A minibinder against the strand edge of PyrR

A binder that pairs with an exposed beta strand has to satisfy backbone hydrogen bonds while fitting its side chains to the greasy and charged groups on either side. That was the problem posed by PyrR, the bifunctional pyrimidine regulatory protein and uracil phosphoribosyltransferase from Lactobacillales. All structures and binding outcomes here were predicted by computation, and none was measured.

Target sequence: MAKEVSDAITMKRALTRMTYEIIEKNKGVDGIVLVGIKTRGIYLAKRIAARLQQLEDVTIPVGELDISLYRDDIHHDPNAKHEPVVKDSQIGFDINDKHVILVDDVLFTGRTIRAALDALMDQGRPKTINLAILVDRGTP

Starting binder, 67 residues: EEEEEEEDDDSYLALLISLELDEDGELSFEVISADPDVEIEPIPYDGRRAYLFRIGNQEIIIPVFRQ

Modelled complex:
Amino acid sequence: MAKEVSDAITMKRALTRMTYEIIEKNKGVDGIVLVGIKTRGIYLAKRIAARLQQLEDVTIPVGELDISLYRDDIHHDPNAKHEPVVKDSQIGFDINDKHVILVDDVLFTGRTIRAALDALMDQGRPKTINLAILVDRGTP
Amino acid sequence: EEEEEEEDDDSYLALLISLELDEDGELSFEVISADPDVEIEPIPYDGRRAYLFRIGNQEIIIPVFRQ
Repeated sequence: MAKEVSDAITMKRALTRMTYEIIEKNKGVDGIVLVGIKTRGIYLAKRIAARLQQLEDVTIPVGELDISLYRDDIHHDPNAKHEPVVKDSQIGFDINDKHVILVDDVLFTGRTIRAALDALMDQGRPKTINLAILVDRGTP
Repeated sequence: EEEEEEEDDDSYLALLISLELDEDGELSFEVISADPDVEIEPIPYDGRRAYLFRIGNQEIIIPVFRQ
């Protein structure tokens, strides 16, 4: 009860802070689209989109991107090639000249960031690309 | 009394970064916002810039490939 309520409250506050920062950086919501990184990033992206709709009365598209093949730990597979393989980049909307916000709940390396950017650029030319990360602090 | 459990920082840390690739494919970024427990430190990396992120018990280095 208390932990579940505390986690829900703290996640909501973190999402709200992140949503306000997105609005501030973009100076509004014009052209914002969200792309969640499978799997939990999609949930977070939908939460942010709902917040943007509440605050600005806009419907924000939410797409999906699978970049598990771009992470460093994927290259550990002895049968895998070193080339990136795009397996599931079904965003479902035009990203040209859009402010794309990638949403995830894990940290990733520069290679993973590069792979995500490559996947986006394969589908269009966003105006800006932001990375929104919400990380569970853990229990030291 | 109902708010005392929230006076400590959240169990979730938020980080928002702006990313950019230039015409040479060089990655650069700008931190838009970071929660107080997220530490960000510029470091030298292989003759270039990189940034060290300390988030909770994790560390990650994001190299900036070209200037």

The binder's first strand ran along the target from I129 to V135, with an acidic loop near target R13 and R137. Every change below was made in the binder, on the best design so far, and the residues it is said to touch belong to the target.

The first trial changed S to R at position 11, I to M at 17 and S to D at 18. In the loop, S11 had hydrogen-bonded to target D7, T10 and the R137 backbone. On the first strand, I17 had paired with and packed against L131, while S18 grazed I129 and N130. The design ranked better, and all three changes were kept. R11 retained the backbone bond and formed salt bridges with D7 and D136, M17 preserved the L131 contacts, and D18 hydrogen-bonded to N130. A positive charge between target carboxylates plausibly helped, although no change was tested alone.

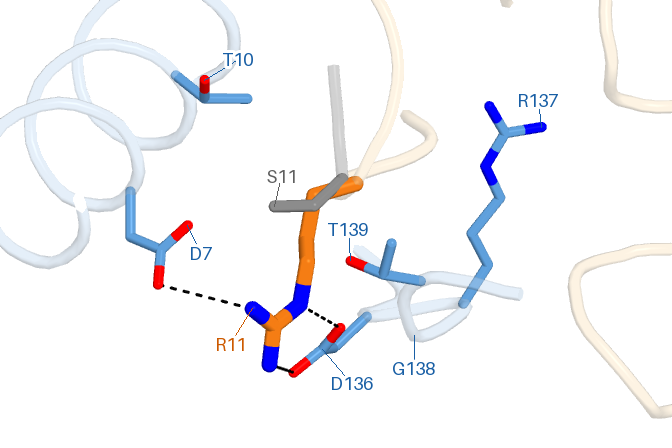
S to R at position 11 near D7, D136 and R137, with the old side chain gray, the new one orange and target residues blue. The close-ups each come from a single predicted structure, whose polar contacts are dashed; the text goes by what most predictions agree on, which may be fewer bonds.

The second trial changed L to I at position 27, D to E at 35 and F to Y at 53. L27 had rested against target I113, D35 had formed a salt bridge with R17, and F53 had lain against L107. The result was a large predicted loss. The binder could not be placed reliably, so the cause stayed unclear, conservative though each change looked.

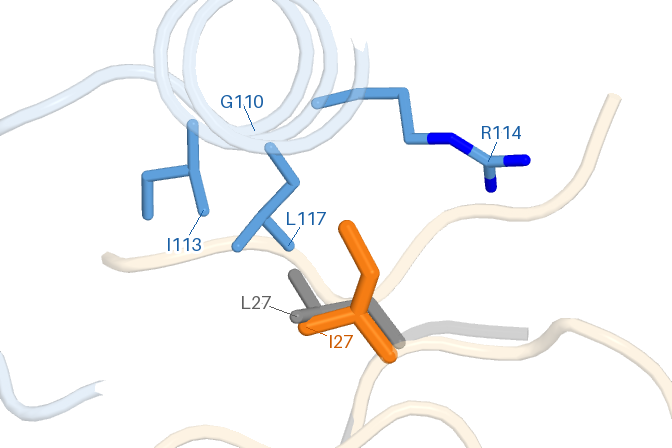
L to I at position 27, beside target I113, R114 and L117.

The third trial altered the first strand, with L to I at position 13, L to E at 15 and L to K at 16. L13 and L15 had paired with the backbone of target V135 and I133 and leaned on R137 and L107, respectively; L16 had touched E21, I22 and A132. The design ranked far worse. No dependable binding arrangement emerged, perhaps because charges had been put on largely nonpolar surfaces.

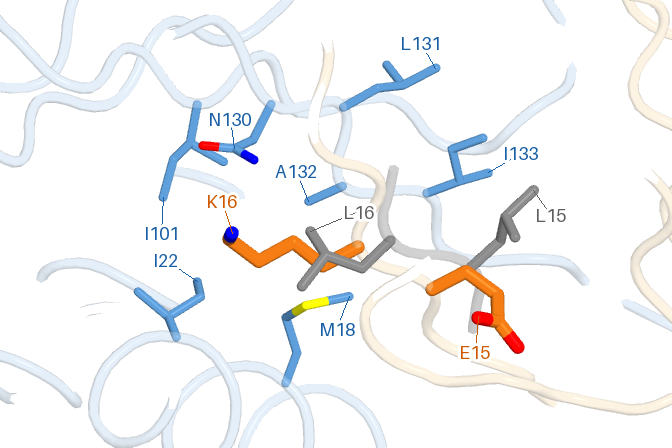
L to E at position 15 and L to K at 16, near target I22, A132 and I133.

The fourth trial changed Y to L at position 12, M to K at 17 and N to G at 57. Y12 had covered target T10, M11, L134 and D136, M17 had held L131, and N57 had brushed R137. These changes were predicted to impair binding severely. The binder shifted to another position, with L12 against M11 and L44 and neither K17 nor G57 in steady contact. A smaller side chain at 12 or a charge at 17 may have undone the strand pairing.

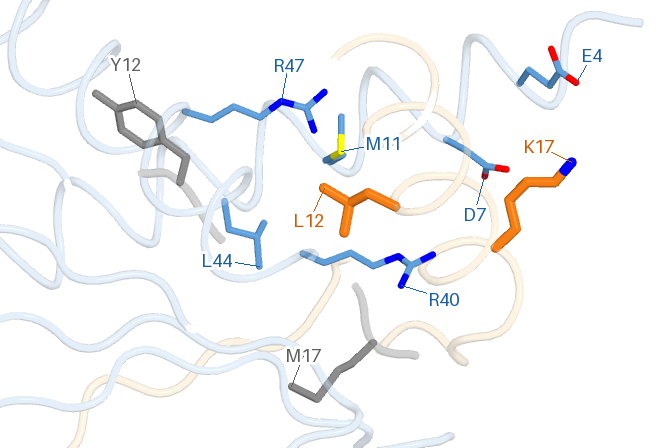
Y to L at position 12 and M to K at 17, with target D7, M11 and L44.

In the fifth trial, D became S at position 18, L became Q at 19 and N became M at 57. D18 had bonded to target N130, L19 had paired with I129 and nestled against it, L117 and L131, and N57 had lain just within reach of R137. A large predicted loss followed, with no trustworthy placement. Since the starting design had docked with S18, the polar glutamine in a hydrophobic site was a likelier suspect.

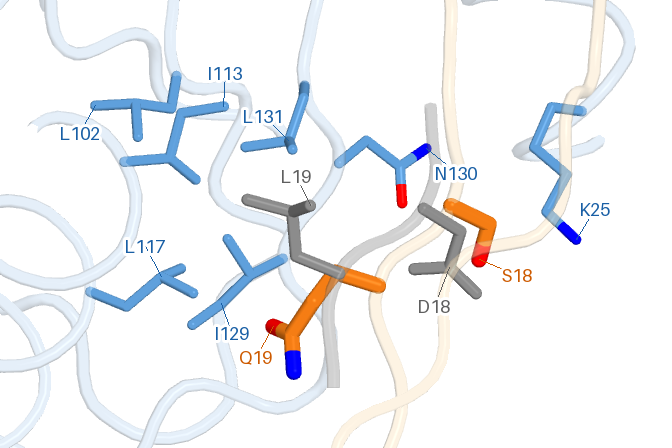
L to Q at position 19 and D to S at 18, near target L117, I129, N130 and L131.

The sixth trial changed I to L at position 32, a second-strand residue lying against target K25. The ranking was essentially unchanged, and the change was not kept. Leucine touched the same lysine, suggesting that either shape served.

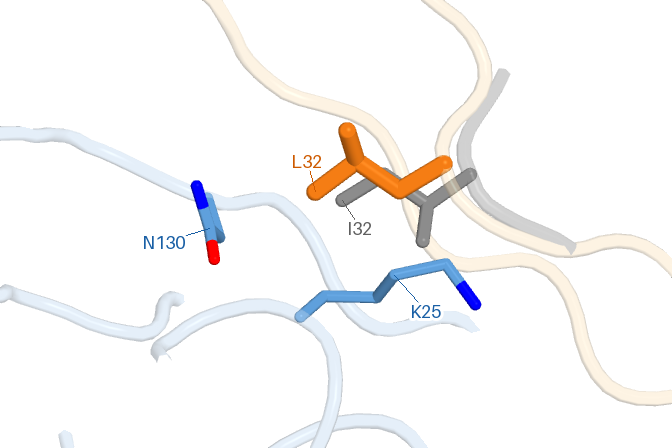
I to L at position 32, with target K25 and N130.

The seventh trial changed Y to W at position 12, D to P at 37 and I to H at 55. Y12 had spanned target T10, M11, L134 and D136, D37 had made a salt bridge with R137, and I55 had touched V135. The design ranked worse. W12 added contacts with A14 and V135 and a hydrogen bond to T10, and H55 bonded to R137, but P37 made no lasting contact. Losing the salt bridge or the isoleucine packing may have outweighed the additions.

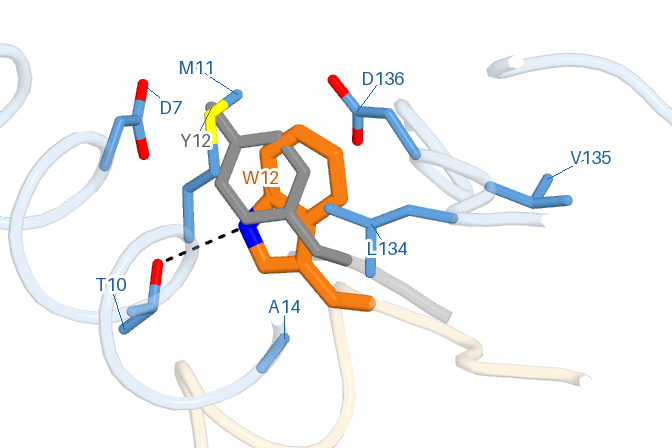
Y to W at position 12, among target T10, M11, A14, L134 and D136.

The eighth trial changed R to A at position 11, L to H at 19 and G to L at 25. R11 had bridged target D7 and D136, L19 had sat against L117, I129 and L131, and the G25 backbone had bonded to R114. The design ranked far worse and had no reliable docked structure. A lost charge, a polar ring on a greasy patch and new bulk in place of glycine were all possible causes.

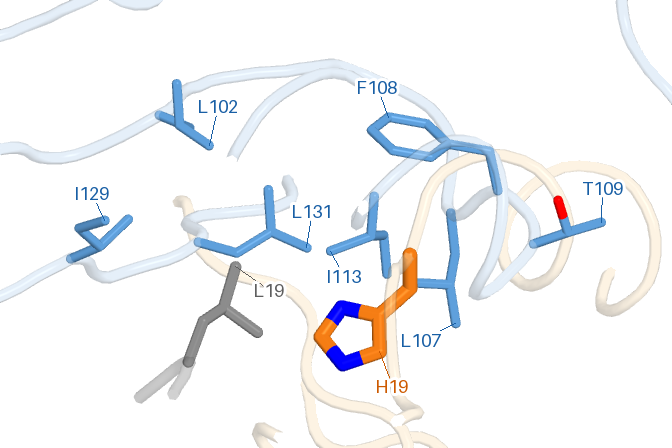
L to H at position 19, near target I113, I129 and L131.

The ninth trial changed D to P at position 8, a loop residue that had only skimmed target R13. Predicted binding stayed about level, and the aspartate was retained. P8 grazed R137, while binder D10 lost its backbone bond to that arginine, apparently at little net cost.

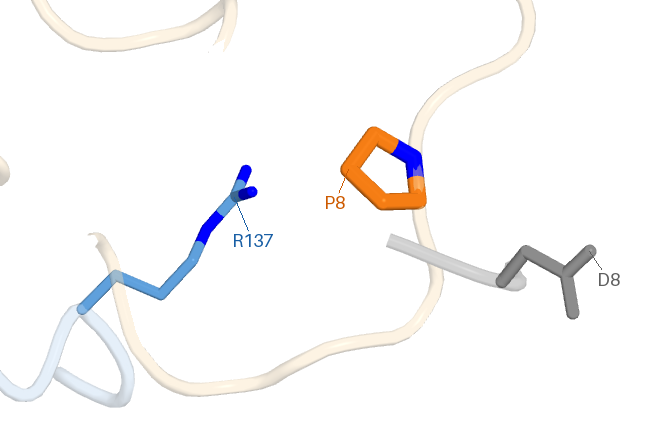
D to P at position 8, beside target R137.

The tenth trial changed P to E at position 36, in a loop where the proline had made no steady contact. This was predicted to improve binding and was carried forward. E36 formed a salt bridge with target R137, replacing the one from binder D37. The longer glutamate may have reached the arginine more comfortably, though new packing elsewhere, against target M18, M121 and I133, could also have contributed.

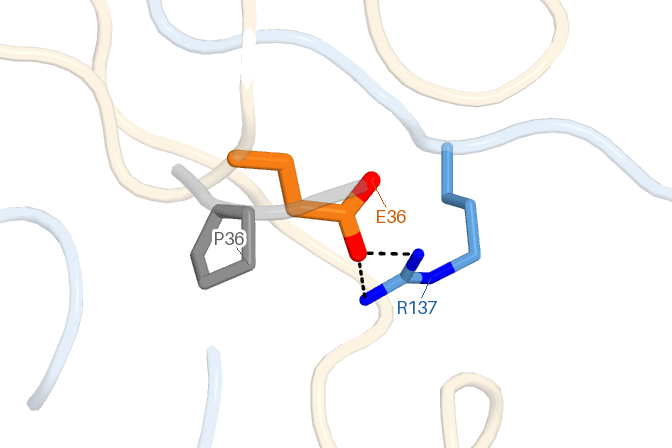
P to E at position 36, beside target R137.

The eleventh trial changed M to Y at position 17, D to N at 35 and P to Y at 63. M17 had engaged target L131, D35 had paired its charge with R17, and P63 had packed against R114. The predicted loss was large. Y17 kept the L131 contacts, but N35 only brushed R17 and Y63 scarcely reached G110 and R111. The missing salt bridge and proline packing were plausible causes.

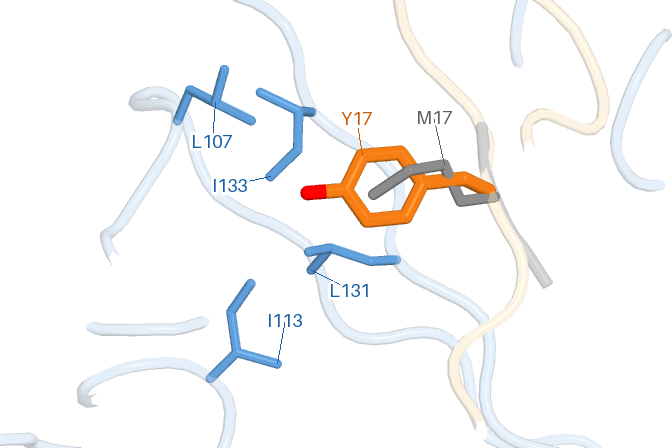
M to Y at position 17, near target L107, L131 and I133.

The twelfth trial changed L to V at position 13, where leucine had paired with target V135 and lain against R137. The design ranked far worse. Valine kept both contacts, so these did not explain the result. Elsewhere, packing against target R111, M121 and V135 disappeared, hinting that the shorter, branched side chain had altered how the binder sat.

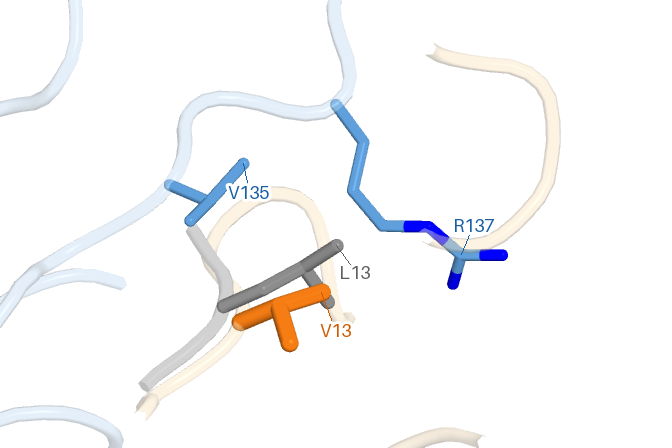
L to V at position 13, with target V135 and R137.

The thirteenth trial changed R to I at position 11, L to E at 13 and D to E at 35. R11 had linked target D7 and D136, L13 had met V135 and R137, and D35 had bridged to R17. Predicted binding was greatly impaired. E13 gained a salt bridge with R137 and E35 kept the one with R17, but I11 gave up the arginine's charge pairs and touched T10 and G138. Removal of either R11 or L13 could have accounted for the loss.

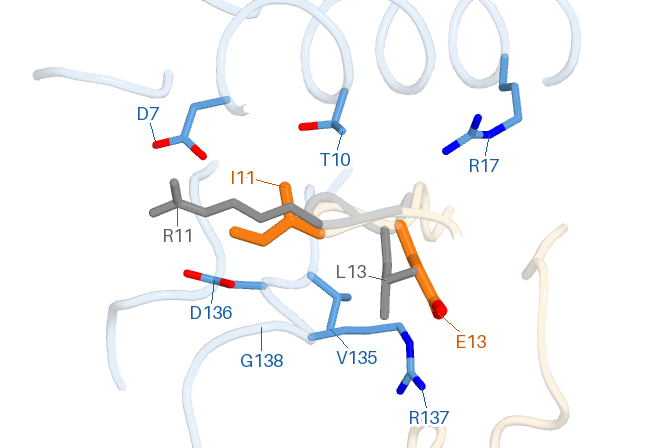
R to I at position 11 and L to E at 13, near target D7, D136 and R137.

The fourteenth trial changed E to F at position 4, E to A at 6 and I to M at 60. Neither loop glutamate had held a steady contact in the best design so far, and I60, on the fifth strand, had only grazed target G110, I113 and I133. A predicted gain resulted, and all three were kept. F4 packed against T16 and its backbone bonded to R17, A6 brushed R17, and M60 reached V106 and L131. Added nonpolar contact probably helped, but the credit could not be divided.

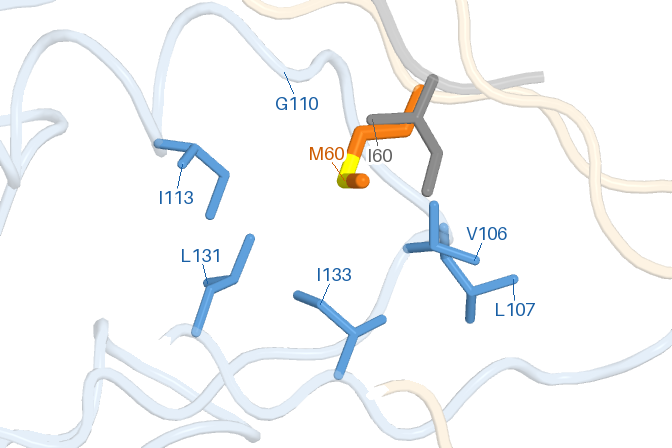
I to M at position 60, near target V106, I113, L131 and I133.

The fifteenth trial changed R to K at position 11, Y to N at 45 and P to L at 63. R11 had bridged target D7 and D136, Y45 had rested on R111, and P63 had touched R111 and R114. The design ranked far worse. K11 kept the salt bridge to D136 but not to D7, and N45 and L63 lost steady contact. The binder's tail also lost its bonds to target R114 and D122, suggesting that this flank had loosened.

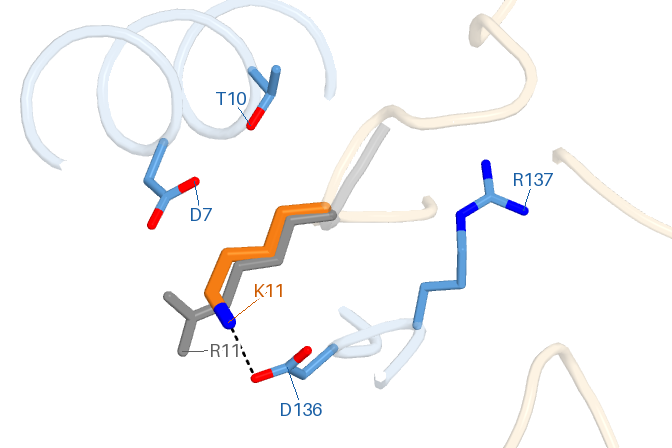
R to K at position 11, near target D7 and D136.

The sixteenth trial again changed D to P at position 8, whose backbone now bonded to target R137. This time the design ranked worse. Proline kept that bond, while binder L21 lost contact with target R114. The contacts offered no clear explanation, although a rigid residue may have suited the loop less once it was more closely engaged.

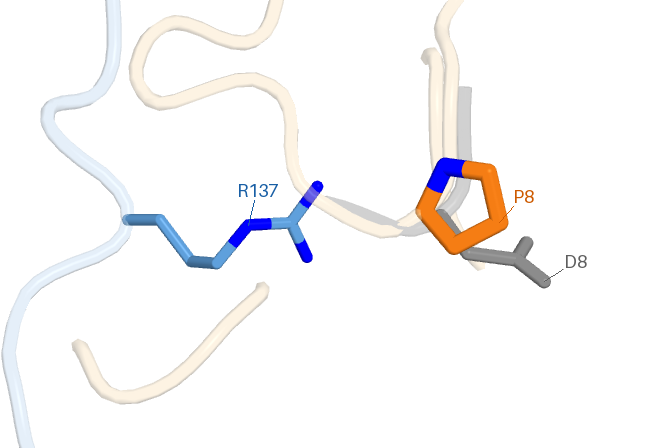
D to P at position 8, with target R137.

The seventeenth trial changed L to F at position 13, L to N at 16 and M to W at 17. L13 had contacted target V135 and R137, L16 had covered E21, I22 and A132, and M17 had held L131. The outcome was a large predicted loss. F13 and W17 added packing against V135 and I133, respectively, but N16 made only glancing contacts, and the binder's opening loop lost bonds to target R13, R17 and R137. The larger rings may have displaced the binder, or the loss of L16 may have sufficed.

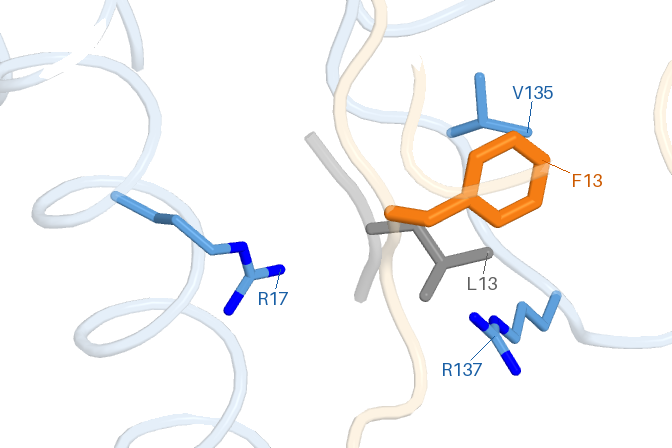
L to F at position 13, near target R17, V135 and R137.

The best design overall came from the fourteenth trial, carrying F4, A6, R11, M17, D18, E36 and M60. It ranked far better than the start, and its interface was predicted with confidence.

Final binder: EEEFEAEDDDRYLALLMDLELDEDGELSFEVISADEDVEIEPIPYDGRRAYLFRIGNQEMIIPVFRQ

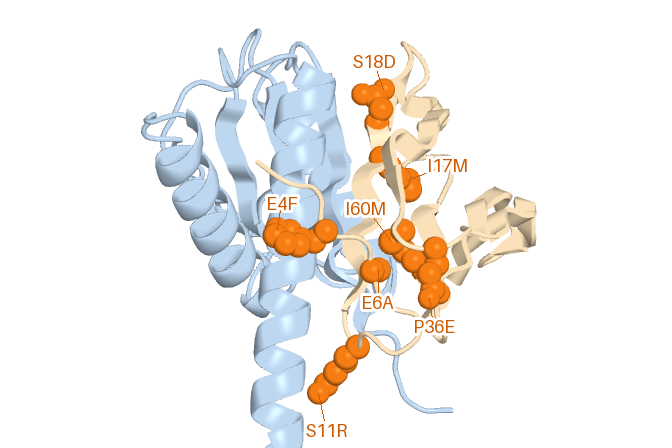
The final complex, with the target pale blue, the binder pale orange and side chains that differ from the start as orange spheres.

The predictions favored a binder whose positions 13, 15, 17 and 19 paired with the backbone of target V135, I133, L131 and I129. Along that strand they favored tyrosine at 12, leucine at 13, 15, 16 and 19, and an aliphatic side chain such as methionine at 17, with methionine at 60 reaching the same nonpolar surface. Around this core, the preferred design set arginine at 11 against target D7 and D136, acids at 35 and 36 against R17 and R137, and phenylalanine at 4 against T16, while Y45 and P63 covered R111 and R114.

The predictions argued against shortening L13, putting polar or charged groups on the strand's hydrophobic positions, and giving up the salt bridges at 11 and 35. Larger aromatic rings at 12, 13 and 17 appeared only in designs that ranked worse, even when they added contacts. Most of these preferences came from combined changes; those for leucine over valine at 13 and glutamate over proline at 36 were tested in isolation.